Scientist: What surface of this phage protein does our nanobody cover?

Target: MAKYRKKPVEVEAFLFDVDPAPDWFIEKTNSREIVLGYEMDSVFCLIPTLEGQMYGSAGDYIIKGIQGEIYPCKADIFEATYEKVE

Starting nanobody: QVQLQESGGGLVQAGGSLRLSCAASGNTLILFSLGWYRQAPGKEREFVAAINRGLLTSYADSVKGRFTISRDNAKNTVYLQMNSLKPEDTAVYYCASITIGYWGQGTQVTVSS

Colleague: An acidic loop running from the target's Phe16 to Ala21, and nearby strands bearing Leu36, Tyr38 and Val43. Numbering is sequential along each chain, not by an antibody scheme. All structures and binding outcomes here are computed predictions, not measurements.

Scientist: In the opening round, does mutating the binder's serine 33 to arginine make it better or worse?

Colleague: Worse, by prediction. Ser33, in CDR1, nestles against the target's Asp17 and hydrogen-bonds with it. Arginine complements that charge but is probably too bulky, and no reliable pose emerges.

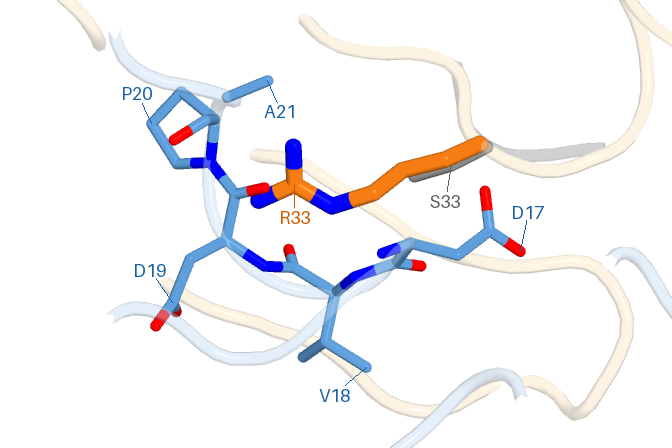
Serine 33 to arginine, overlaid on the earlier pose near Asp17, with the old side chain gray, the new orange and target residues blue. These views use one predicted model apiece and draw its polar contacts as dashes; a bond that most other predictions lack is treated as absent in the text.

Scientist: Do phenylalanine 32 to tyrosine and arginine 53 to glutamine strengthen or weaken the complex?

Colleague: They're predicted to weaken it. Phe32 rests against the target's Tyr38, Asp41 and Val43, while Arg53 in CDR2 forms a salt bridge with that Asp41. The docking becomes uncertain; the added hydroxyl or the lost charge could be responsible.

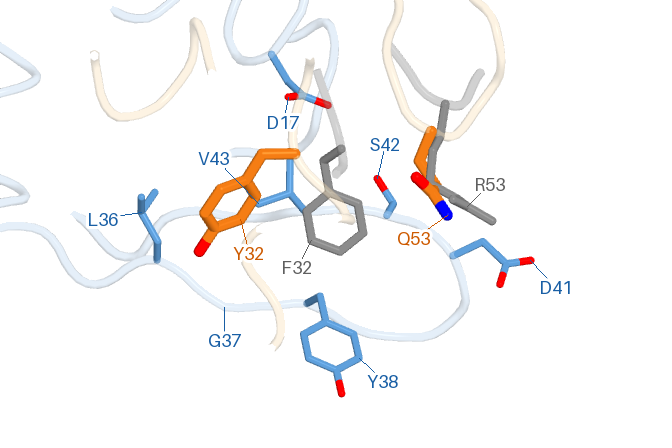
Phenylalanine 32 to tyrosine and arginine 53 to glutamine, near target Tyr38 and Asp41.

Scientist: Would you keep alanine 50 to valine or drop it?

Colleague: Drop it; predicted binding suffers. Ala50 in CDR2 only grazes the target's Val18. Valine might seem a natural filler, but its placement is unresolved, suggesting little spare room.

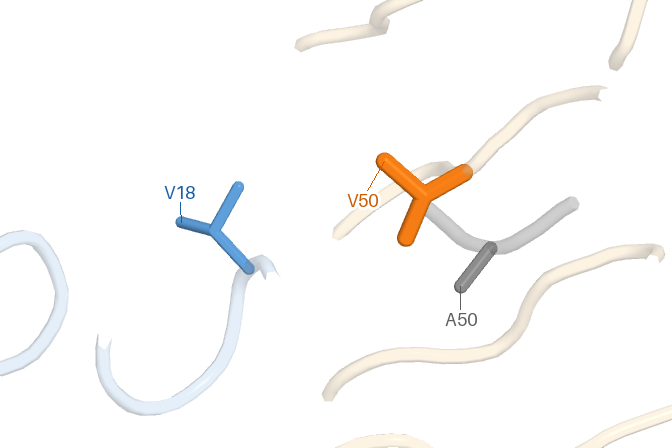
Alanine 50 to valine, beside target Val18.

Scientist: Should I worry about phenylalanine 32 to isoleucine with serine 58 to aspartate?

Colleague: Yes, binding is predicted to worsen sharply, with no dependable pose. Position 32 loses its ring. Ser58 in CDR2 touches the target's Val18 and hydrogen-bonds to Asp19, which an aspartate would plausibly repel.

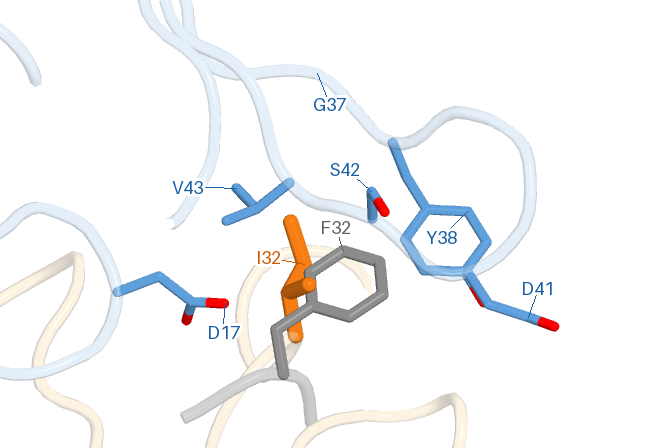
Phenylalanine 32 to isoleucine, near target Tyr38 and Val43.

Scientist: With isoleucine 100 to valine and glycine 101 to leucine, is it stronger or weaker than the running best?

Colleague: Neither; predicted binding is about equal. These CDR3 residues originally skim the target's Ile26, with Ile100 also brushing Leu36. Leu101 now packs against Ile26, while Val100 only brushes Leu36, perhaps an even trade. The starting design stays.

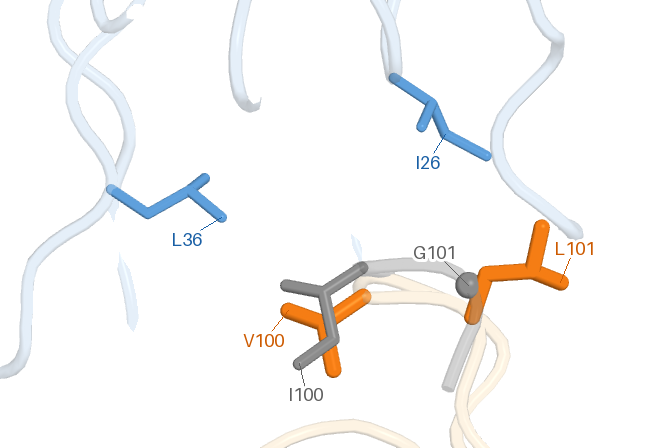
Isoleucine 100 to valine and glycine 101 to leucine, near target Ile26 and Leu36.

Scientist: What's the verdict on serine 58 to tyrosine?

Colleague: Unfavourable, with weaker predicted binding and an unsettled pose. Tyrosine retains a hydroxyl but holds it much farther out, probably too far to copy serine's bond to the target's Asp19.

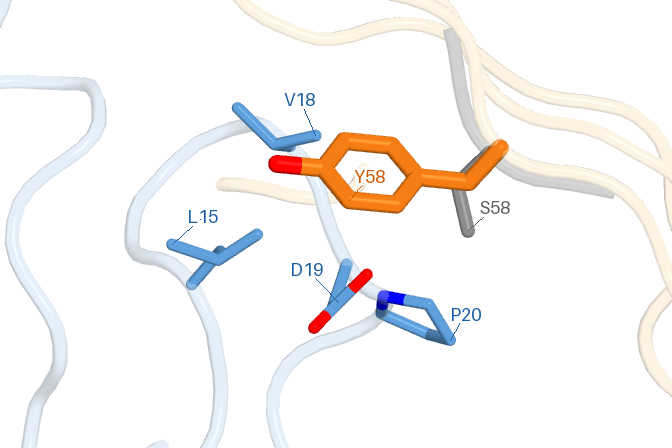
Serine 58 to tyrosine, overlaid on the earlier pose near target Val18 and Asp19.

Scientist: Do isoleucine 98 to leucine and threonine 99 to leucine make a better or worse binder?

Colleague: A worse one, as modelled. In CDR3, Leu98 keeps contact with the target's Pro20 and the backbone bond to Ala21, but loses Asp19. Leu99 keeps the target's Phe16 and adds Val43, but gives up threonine's hydrogen bond to Asp17. Either loss could matter.

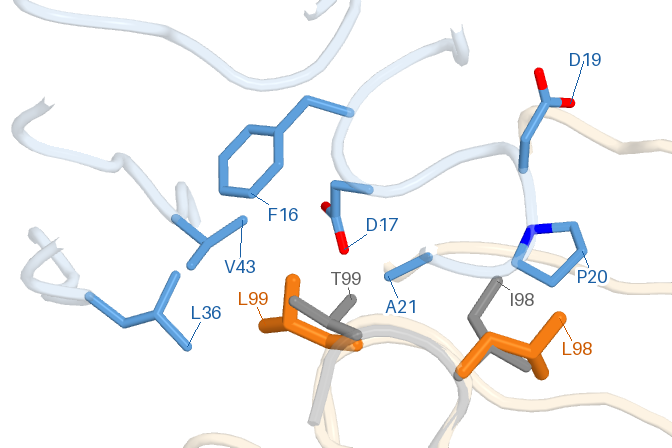
Isoleucine 98 and threonine 99 each to leucine, near target Phe16, Asp17 and Pro20.

Scientist: Does phenylalanine 32 to tyrosine with serine 58 to glutamate strengthen or weaken the complex?

Colleague: It greatly weakens the predicted complex, leaving its arrangement unclear. Tyr32 fares worse here than alongside Gln53, which hints again that an acid at 58 sits badly beside the target's Asp19.

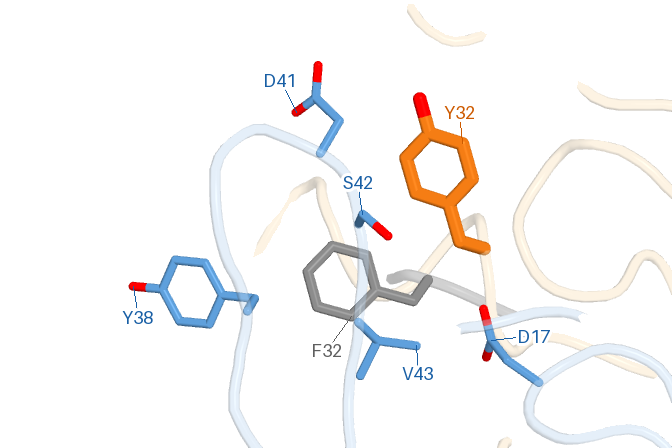
Phenylalanine 32 to tyrosine, overlaid on the earlier pose near target Tyr38 and Asp41.

Scientist: Keep or drop serine 58 to histidine with glycine 101 to leucine?

Colleague: Drop them; expected binding falls, and the pose is doubtful. Leu101 is tolerated alongside Val100, so I suspect histidine, another ring replacing the small serine against the target's Val18.

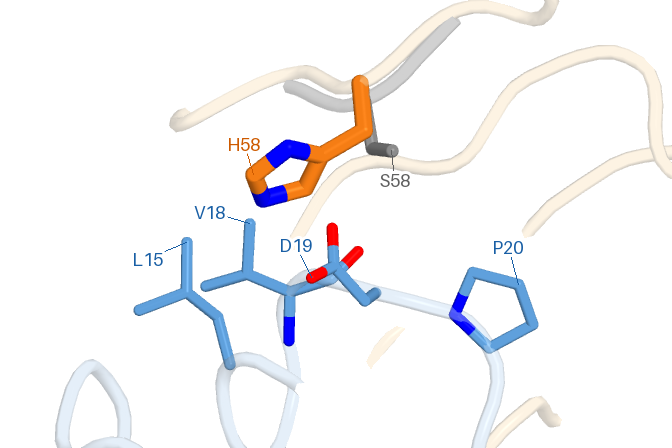
Serine 58 to histidine, overlaid on the earlier pose near target Val18 and Asp19.

Scientist: Might phenylalanine 32 to tryptophan with isoleucine 98 to lysine wreck binding?

Colleague: Yes, the predicted loss is large, with no trustworthy docking. Tryptophan may overfill the space by the target's Tyr38 and Val43, while lysine puts charge where isoleucine covers the nonpolar Pro20.

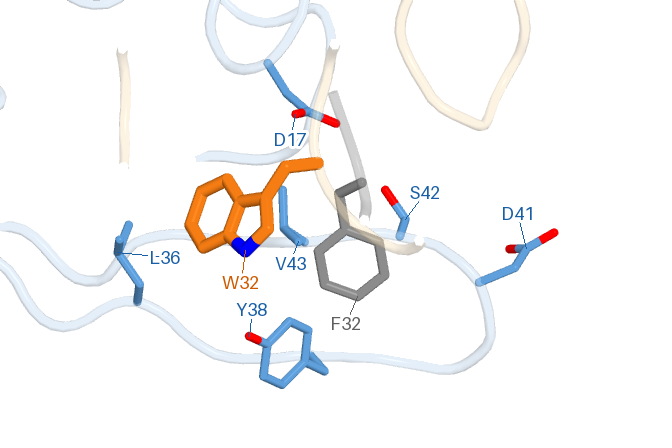
Phenylalanine 32 to tryptophan, near target Tyr38 and Val43.

Scientist: Stronger or weaker with leucine 29 to phenylalanine and serine 33 to tyrosine?

Colleague: Much weaker, by prediction, and it can't be placed reliably. Leu29 in CDR1 lightly touches the target's Gly37, Tyr38 and Val43, while Ser33 fits closely against Asp17. Either new ring could crowd the interface.

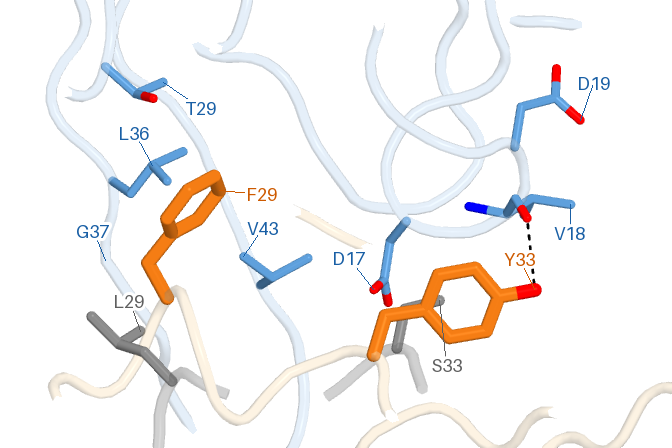
Leucine 29 to phenylalanine and serine 33 to tyrosine, near target Asp17 and Val43.

Scientist: And the verdict on alanine 50 to leucine?

Colleague: Unfavourable; predicted binding weakens. Leucine does pack against the target's Val18, the binder's Tyr37 reaches Pro20, and Ser33 gains a hydrogen bond to Asp17. But Ser33 stops packing on that aspartate, and the binder's Asn52 loses it altogether. Added bulk apparently unseats its neighbours.

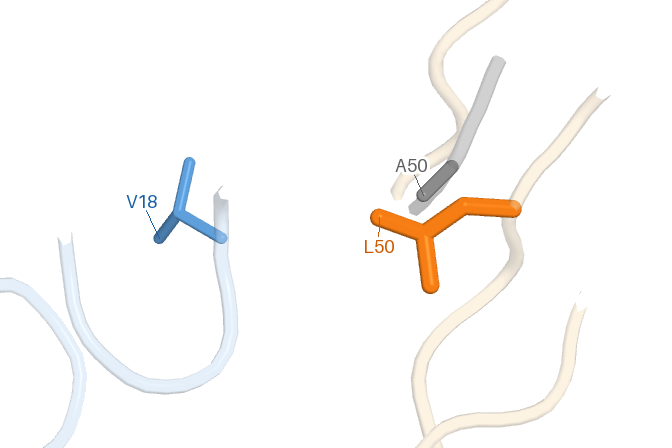
Alanine 50 to leucine, beside target Val18.

Scientist: Is the binder better or worse with serine 33 to phenylalanine?

Colleague: Far worse in the prediction, without a settled pose. This lone mutation supports the idea that a large side chain can't fit against the target's Asp17.

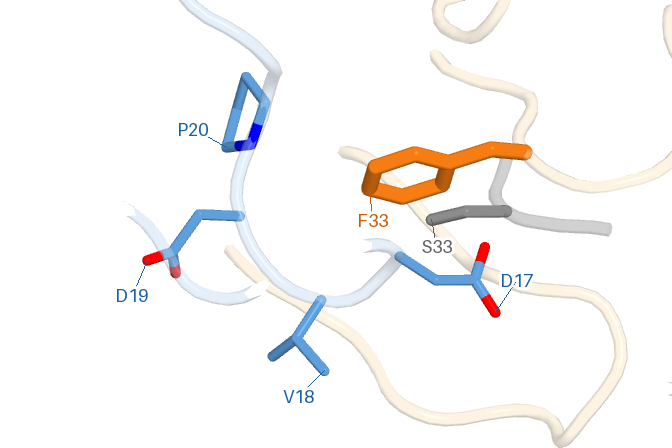
Serine 33 to phenylalanine, near target Asp17 and Val18.

Scientist: Do asparagine 52 to methionine and threonine 99 to aspartate strengthen or weaken the complex?

Colleague: They weaken it severely in the model, and the docking is uncertain. Both original residues hydrogen-bond to the target's Asp17, Asn52 to its backbone. Methionine can't replace that bond, and aspartate likely brings repulsion.

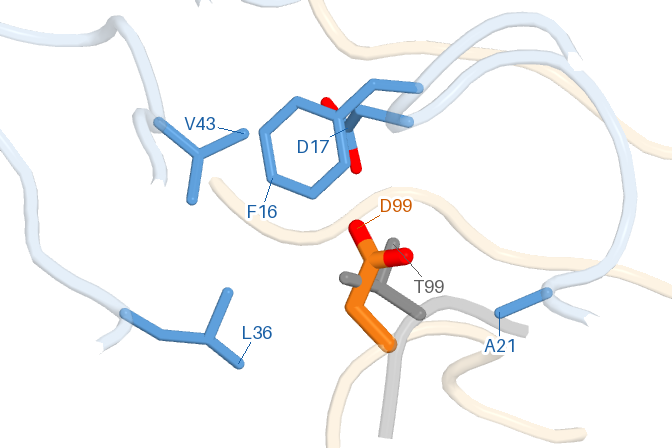
Threonine 99 to aspartate, overlaid on the earlier pose near target Phe16 and Asp17.

Scientist: Would you keep serine 33 to glutamate with asparagine 52 to phenylalanine?

Colleague: No; predicted binding drops steeply, with no clear pose. Two polar partners of the target's Asp17 become a like charge and a bulky ring, both plausibly harmful. The starting design remains the running best.

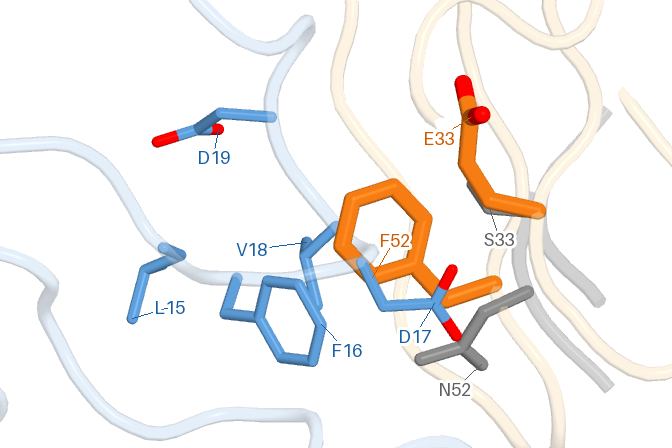
Serine 33 to glutamate and asparagine 52 to phenylalanine, near target Asp17.

Scientist: Should I worry about leucine 31 to histidine?

Colleague: No, it's predicted to enhance binding greatly. Leu31 in CDR1 has no steady target contact, whereas histidine lies against the target's Tyr38. Ring-to-ring packing probably explains the gain. This becomes the running best.

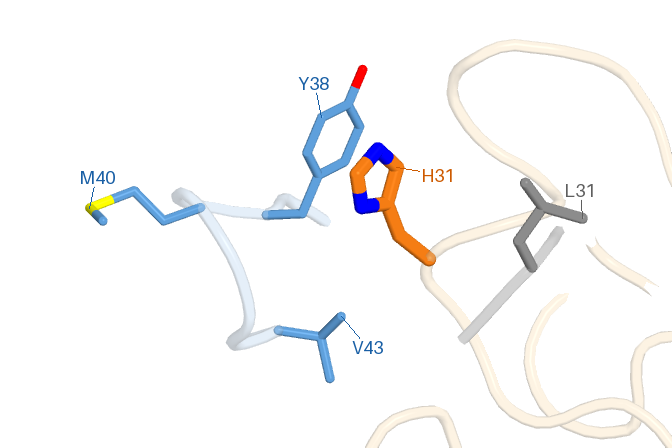
Leucine 31 to histidine, near target Tyr38.

Scientist: Is it stronger or weaker than that with threonine 28 to phenylalanine and leucine 55 to arginine?

Colleague: Stronger, as computed, so both carry forward. Thr28 in CDR1 touches the target's Tyr38; phenylalanine covers Leu36 too, extending the hydrophobic contact. Neither residue at 55, in CDR2, steadily contacts the target, so the ring is the likelier contributor, though it isn't tested alone.

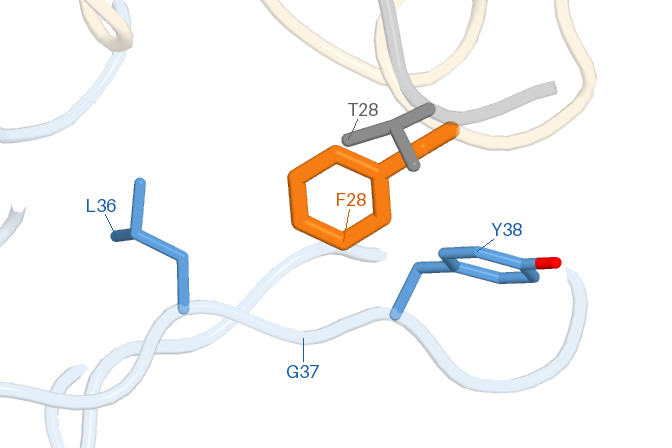
Threonine 28 to phenylalanine, near target Leu36 and Tyr38.

Scientist: What's the verdict on serine 33 to glycine with threonine 99 to leucine?

Colleague: Favourable: predicted binding improves, and both are kept. Gly33 loses serine's packing but retains the backbone bond to the target's Asp17. Leu99 gives up threonine's bond to Asp17, yet packs against the target's Phe16, Asp17, Phe25 and Leu36 and makes a backbone bond to Thr29. The binder's Asn27 and Phe32 gain contact with Tyr38, and its Ser58 bonds to Val18's backbone, though Ile98 leaves Asp19. Since Leu99 also appears in a losing pair, context seems important; glycine may make room for it.

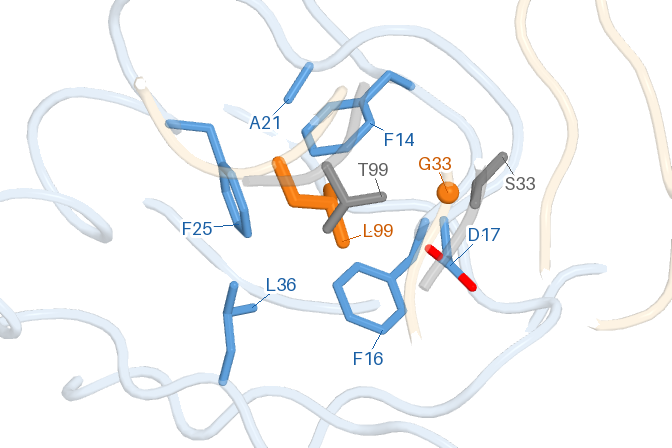
Serine 33 to glycine and threonine 99 to leucine, near target Phe16, Asp17 and Phe25.

Scientist: Which design is best overall?

Colleague: That one, carrying Phe28, His31, Gly33, Arg55 and Leu99. It's predicted to bind far better than the start, with a confidently modelled interface.

Final nanobody: QVQLQESGGGLVQAGGSLRLSCAASGNFLIHFGLGWYRQAPGKEREFVAAINRGRLTSYADSVKGRFTISRDNAKNTVYLQMNSLKPEDTAVYYCASILIGYWGQGTQVTVSS

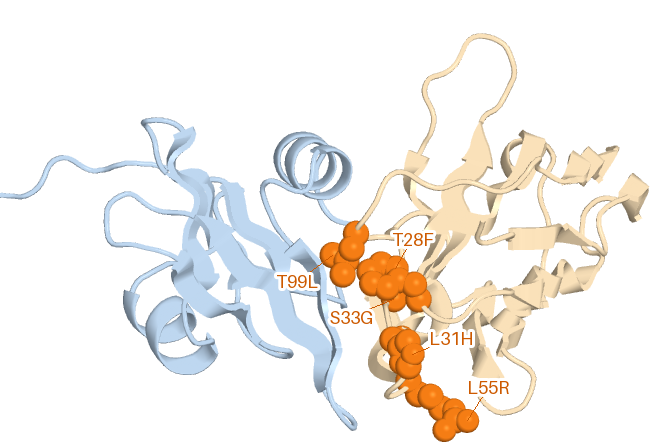
The final complex, target pale blue and binder pale orange, with changed side chains as orange spheres.

Scientist: So what does this target want from a binder?

Colleague: The predictions favor rings at binder positions 28, 31 and 32 around the target's Tyr38, with His31 the clearest gain. They favor Ile98 over the target's Pro20 and, together with Gly33, Leu99 against its Phe16, Phe25 and Leu36. Along the acidic loop, they favor compact residues: glycine or serine at 33, alanine at 50, asparagine at 52 and serine at 58. Avoid bulk at 33, 50 and 58. On evidence from paired mutations only, also avoid replacing Phe32 or placing acids beside the target's Asp17 and Asp19.